Recognition of an Oceanispirochaeta DUF386 protein by a nanobody

The target is a DUF386 domain-containing protein from Oceanispirochaeta: MILDTMAQAARYEAIHPRFKAAFDFIRNTDLSAIEVGRYEIDGTDVFALVQSYPSKAIEEKVFEAHKNYIDIQYIIEGVEMMGYTLPEKLTVQTPYNPEKDCEFYDHAEMTECIVESGTYAIFFPEDPHKPGCTVSGKAASNVKKLVLKIKL

The starting nanobody, numbered sequentially along its chain, is: EVQLVESGGGLVQAGGSLRLSCAASGRILDDYLMGWFRQAPGKERTFVARINWSTGSTYYADSVKGRFTISRDNAKNTVYLQMNSLKPEDTAIYYCAARPLSYRGNERDYWGQGTQVTVSS

All structures and binding outcomes here are predictions from modeled complexes, and none is measured.

The first candidate carries R104E and is predicted to bind about as well as the starting design, which remains the running best. In CDR3, the binder's Arg104 lies against target Cys102 and near the like-charged Lys149. Glutamate forms a salt bridge with that lysine but approaches target Glu64, so the gain may be offset by a new repulsion.

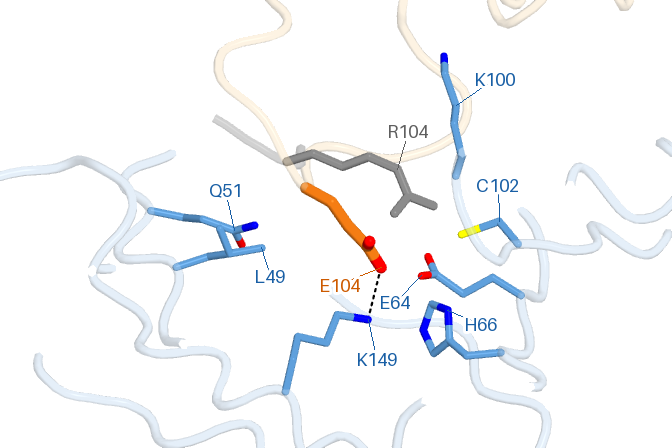
R104E near target Glu64, Cys102 and Lys149, with the old side chain gray, the new one orange and target residues blue. These views use one predicted model apiece and draw its polar contacts as dashes; the text goes by what most predictions agree on, which may be fewer bonds.

Together, R50K, R99K and Y103E are predicted to reduce affinity greatly. In the running best, Arg50 of CDR2 hydrogen-bonds to the backbone of target Glu59, Arg99 pairs with target Glu60, and Tyr103 meets target Gln51 and Lys56. The candidate cannot be placed reliably on the target, so its contacts offer no explanation.

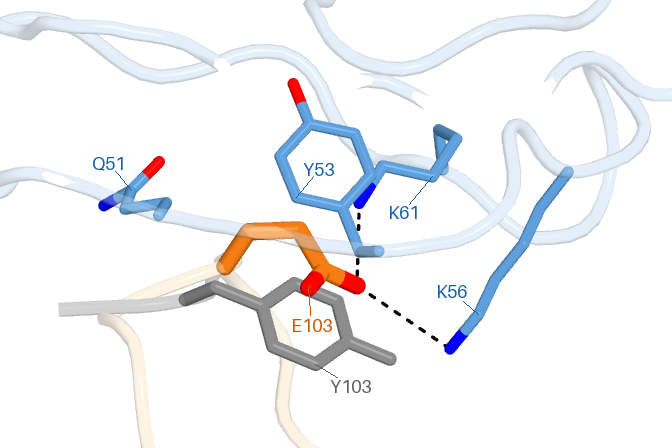
Y103E with target Gln51, Tyr53, Lys56 and Lys61.

N106Q is neutral for predicted binding and is not kept. Neither amide makes lasting contact with the target from this CDR3 position, so the extra methylene probably has little to act on.

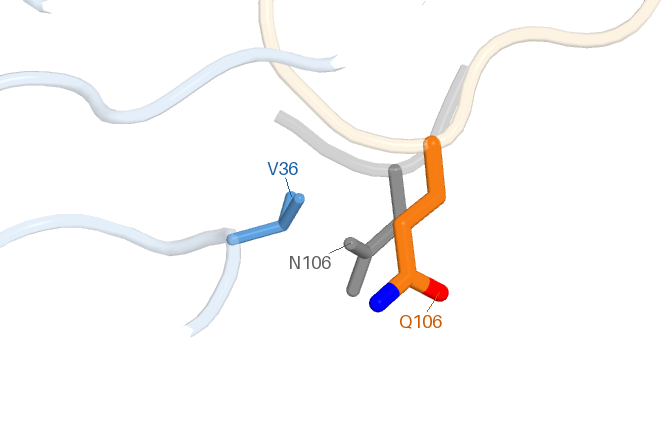
N106Q with target Val36.

The variant with R50Y, L101F and Y103R is expected to lose much of its affinity. It replaces the arginine that bonds to target Glu59, enlarges the leucine resting on target Val62 and Phe104, and puts a positive charge where tyrosine meets target Lys56. Any of these could be costly, but the modeled complex is too uncertain to tell.

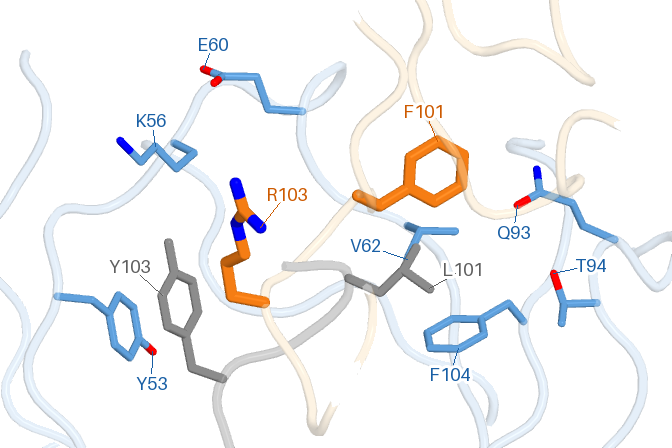
L101F and Y103R with target Lys56, Val62 and Phe104.

R99W gives far better predicted binding and becomes the running best. In CDR3, Arg99 forms a salt bridge with target Glu60, but also sits close to the positive target Lys56. Tryptophan still lies against Glu60 and now hydrogen-bonds to its backbone. Relief of the repulsion, together with a broad ring that can donate a hydrogen bond, plausibly outweighs the lost ion pair.

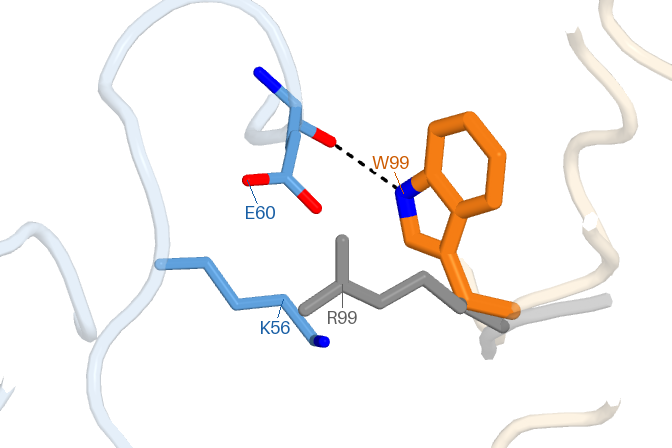
R99W with target Lys56 and Glu60.

L101I, compared with the new running best, is predicted to preserve affinity and is not adopted. Both isomers cover target Val62 and Phe104, suggesting that this nonpolar patch accepts either branching pattern. A hydrogen bond appears between binder Ser102 and target Glu64 without evident benefit.

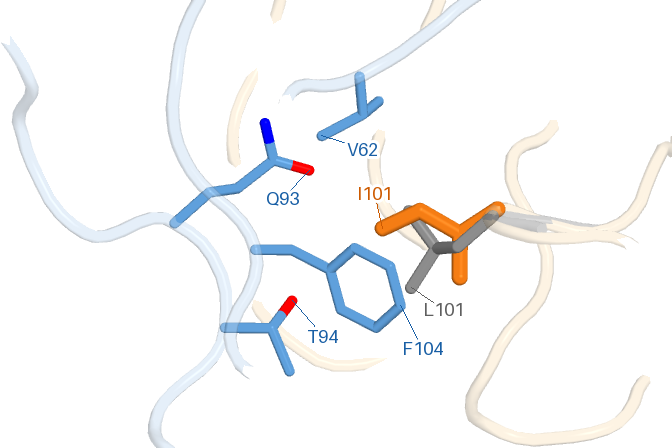
L101I with target Val62 and Phe104.

The combination of L33F, Y103S and R104E is favorable for predicted binding and becomes the running best, retaining Trp99. In CDR1, Leu33 only grazes the target, whereas phenylalanine settles against target Val62. Ser103 gives up the tyrosine's contact with target Lys56, keeps the backbone bond to Gln51, and bonds to Glu64 through both backbone and side chain.

At binder position 104, arginine lies beside the like-charged target Lys100. Glutamate instead forms a salt bridge with target Lys149 and hydrogen bonds with His66 and Gln51, although the acidic Glu64 and Asp71 are near. Since R104E alone is neutral in the starting design, the smaller neighbor at 103 may help it seat, but the credit cannot be divided among these replacements.

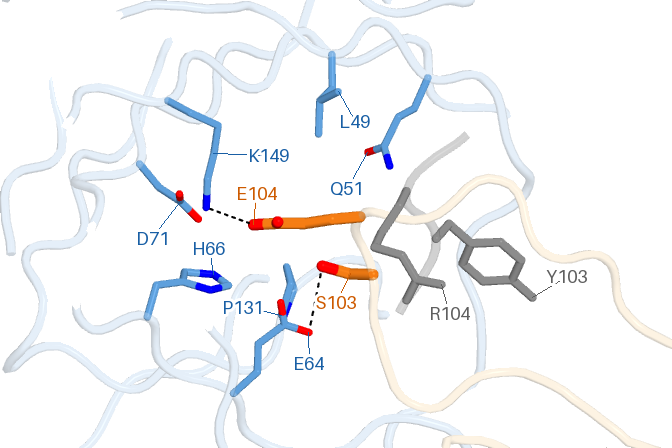
R104E and Y103S with target Gln51, Glu64, His66, Asp71 and Lys149.

The D109K variant is expected to lose affinity. Asp109 of CDR3 pairs with target Lys56, and lysine switches to target Glu60. The salt bridges are evidently not interchangeable, perhaps because the switch leaves Lys56 without its partner and brings another positive charge into its vicinity.

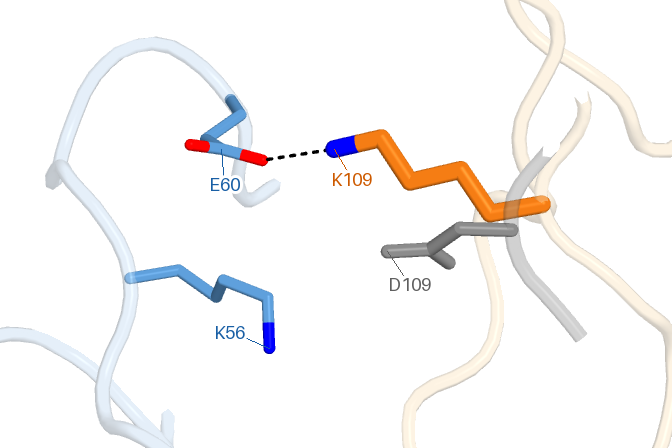
D109K with target Lys56 and Glu60.

With N52T, W99Q and E104R, predicted binding is far worse. Asn52 of CDR2 hydrogen-bonds to target Gln93 and Thr94, while threonine reaches only Gln93. Gln99 bonds to target Glu60 but lacks the ring's packing, and Arg104 faces target Lys149 with a like charge and loses the bond to His66. Binder Phe33 also shifts from target Val62 to Glu60. The loss may well have several sources.

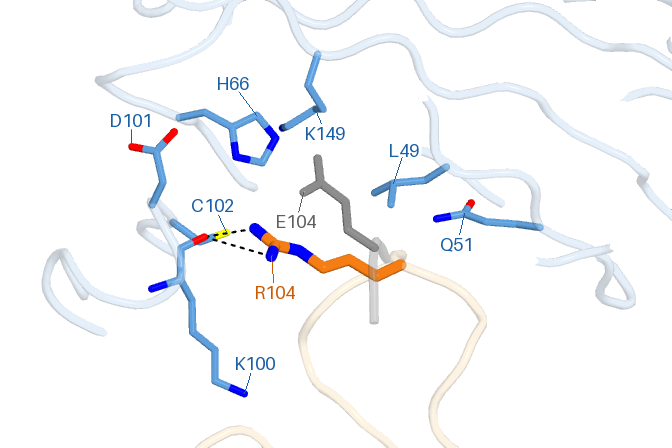
E104R with target Gln51, His66 and Lys149.

T55P, L101T and D109Y together are predicted to reduce affinity. Proline brings CDR2 against target Gln93, which Thr55 only brushes. However, Thr101 keeps target Phe104 while losing Val62, and Tyr109 exchanges the salt bridge to target Lys56 for packing there and a hydrogen bond to Glu60. Binder Trp99 also loses its packing against Glu60. The new contacts apparently fail to repay these losses.

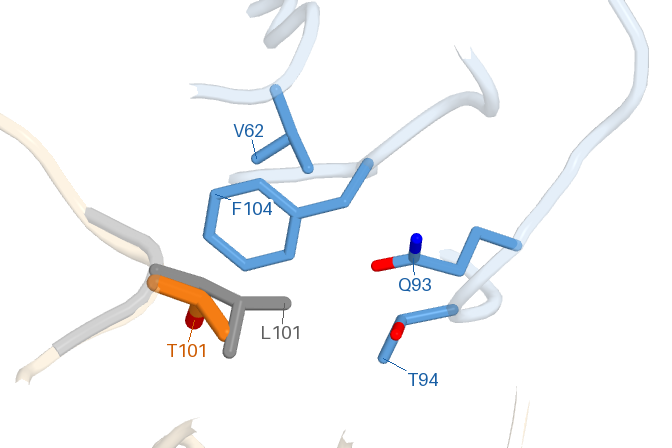
L101T with target Val62 and Phe104.

The set D31Y, R50K and W99Y is strongly unfavorable for predicted binding. In CDR1, Tyr31 trades the aspartate's salt bridge with target Lys100 for contact with Thr94, Asn97 and Lys100, including a hydrogen bond to Asn97. Lys50 bonds to the target backbone at Glu60 as well as Glu59, and Tyr99 reproduces the tryptophan's contacts. Elsewhere, binder Ser57, Tyr59 and Glu104 lose contact with target Gln93, Glu59 and Gln51, respectively. With new contacts forming too, these changes do not readily explain so large a drop.

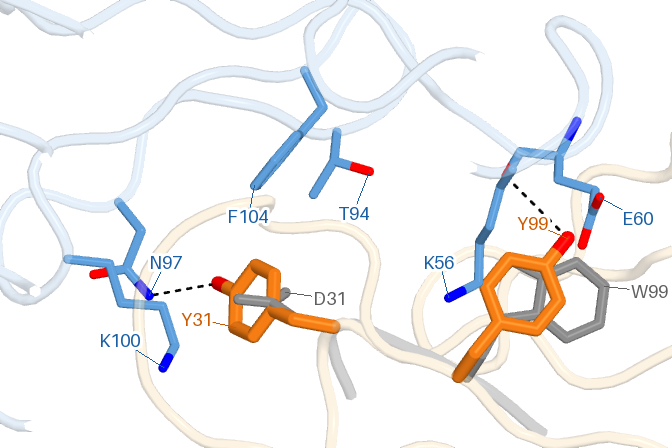
D31Y and W99Y with target Glu60, Thr94, Asn97 and Lys100.

The variant bearing N52Y, G105D and E107A is expected to lose affinity heavily. Tyr52 hardly engages target Gln93 and Thr94, to which asparagine hydrogen-bonds. Asp105 gains a salt bridge with target Lys100 where glycine makes little contact, and position 107 has no regular partner in either form. Binder Ser103 and Glu104 lose backbone bonds to target Glu64 and Gln51, respectively, possibly because replacing the flexible glycine reshapes the loop.

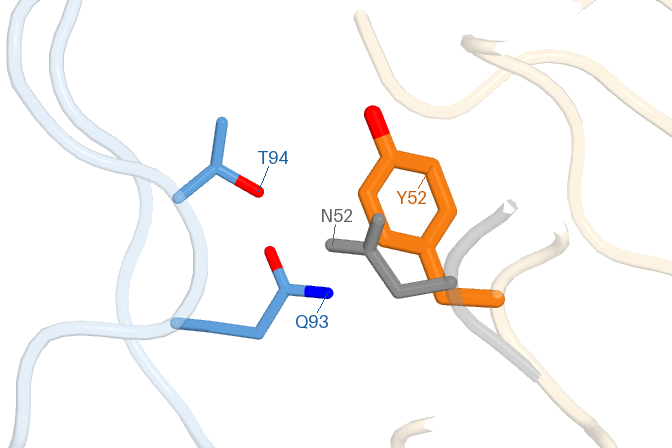
N52Y with target Gln93 and Thr94.

L101K gives worse predicted binding. Lysine still lies against target Phe104 and adds a hydrogen bond to Thr94, but leaves Val62. Given that isoleucine is tolerated here, covering the nonpolar patch seems worth more than a polar contact at its edge.

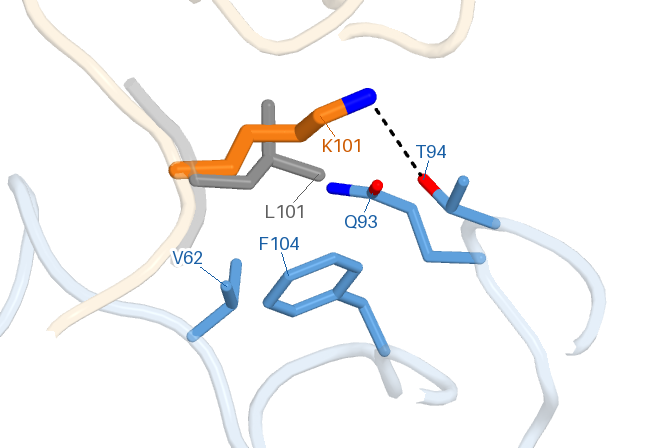
L101K with target Val62, Thr94 and Phe104.

E104S is predicted to reduce affinity relative to the running best. Serine loses the glutamate's links to target Lys149 and His66 and only skims Gln51, while binder Ser103 turns from target Glu64 toward Tyr53 and Lys61. In this setting the glutamate appears to anchor the loop, earning its place despite the nearby acids.

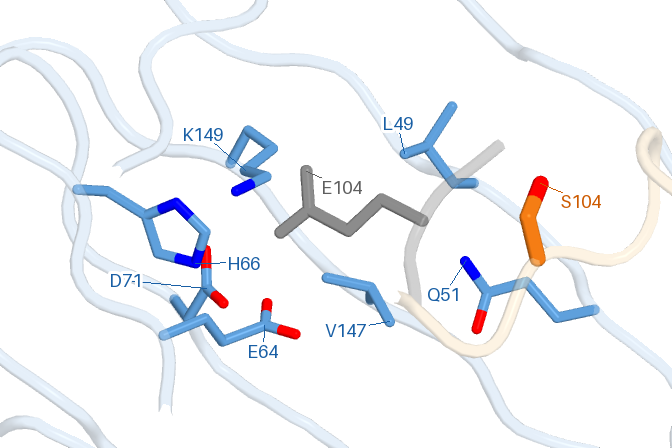
E104S with target Gln51, Glu64, His66 and Lys149.

S103A is unfavorable for predicted binding. Alanine keeps the backbone bond to target Gln51 and touches Tyr53, but the bonds to Glu64 disappear. Binder Glu104 also lets go of target Gln51 and His66, suggesting that the serine hydroxyl both engages the target and positions its neighbor.

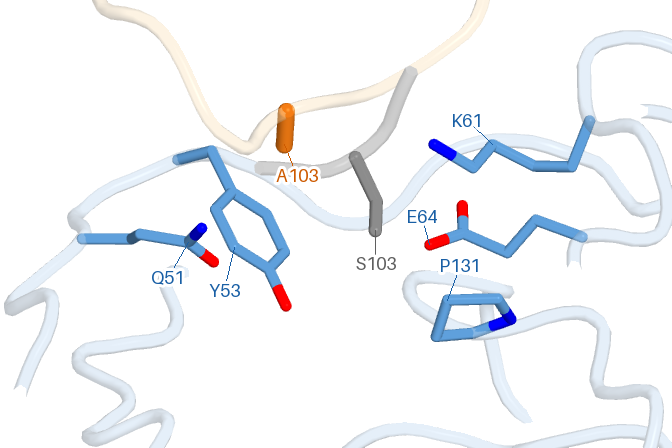
S103A with target Gln51, Tyr53 and Glu64.

The variant with S103Y, E107K and D109N is expected to suffer a large loss of affinity. Tyr103 returns to target Lys56 and abandons Gln51 and Glu64, and binder Glu104 again loses its hydrogen bonds. Lys107 brings a positive charge near target Lys100 from a previously unengaged position, while Asn109 cannot keep the salt bridge to target Lys56. Disrupted bonding and poorer charge matching probably compound each other.

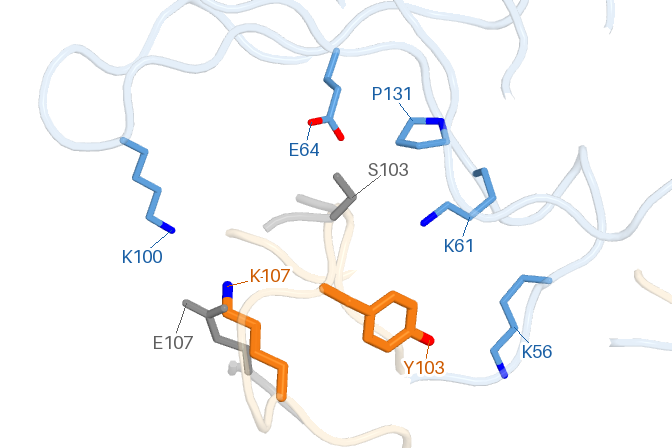
S103Y and E107K with target Lys56, Glu64 and Lys100.

L101F, S102G and S103N together give far worse predicted binding. Phe101 retains the leucine's contacts with target Val62 and Phe104, but Gly102 largely loses the serine's contact with Phe104. Asn103 holds target Gln51 without Glu64, and binder Glu104 loses target His66. The pattern resembles that of S103A, although this candidate does not isolate a cause.

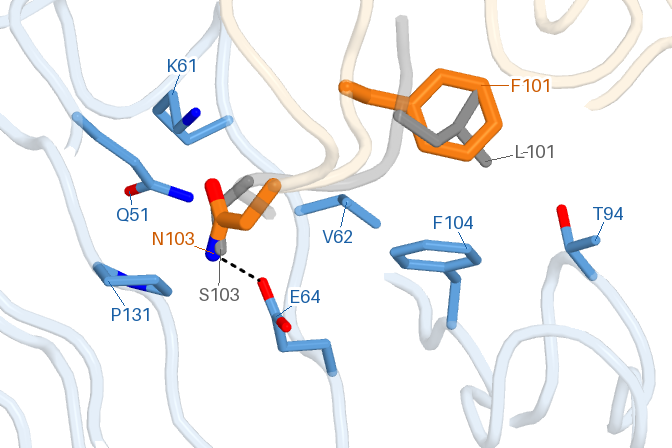
S103N and L101F with target Gln51, Val62, Glu64 and Phe104.

The best design overall carries L33F, R99W, Y103S and R104E. Its modeled interface is confident, and it is predicted to bind far better than the start: EVQLVESGGGLVQAGGSLRLSCAASGRILDDYFMGWFRQAPGKERTFVARINWSTGSTYYADSVKGRFTISRDNAKNTVYLQMNSLKPEDTAIYYCAAWPLSSEGNERDYWGQGTQVTVSS

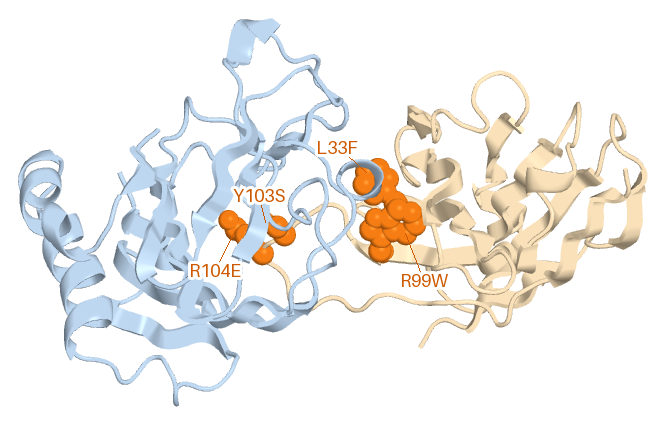
The final complex, with the target pale blue, the binder pale orange and the side chains that differ from the start as orange spheres.

The predictions favor a binder whose CDR3 matches each part of this target closely. Position 99 does best with tryptophan against target Glu60, placing no positive charge beside Lys56. Position 101 suits leucine or isoleucine over target Val62 and Phe104, flanked by binder Phe33 and Ser102. Position 103 favors a small hydroxyl side chain for target Glu64, alongside glutamate at 104 for target His66 and Lys149, and position 109 favors aspartate for target Lys56.

Outside CDR3, the best model retains Asp31 against target Lys100, Asn52 and Ser57 at target Gln93, and Arg50, Tyr59 and the framework's Phe37 and Phe47 around target Glu59 and Glu60, though none is tested alone. The predictions argue against positive charges near the target's lysines, polar side chains over its nonpolar patch, and replacements that loosen the hydrogen bonds of binder positions 103 and 104, even when they offer new contacts in return.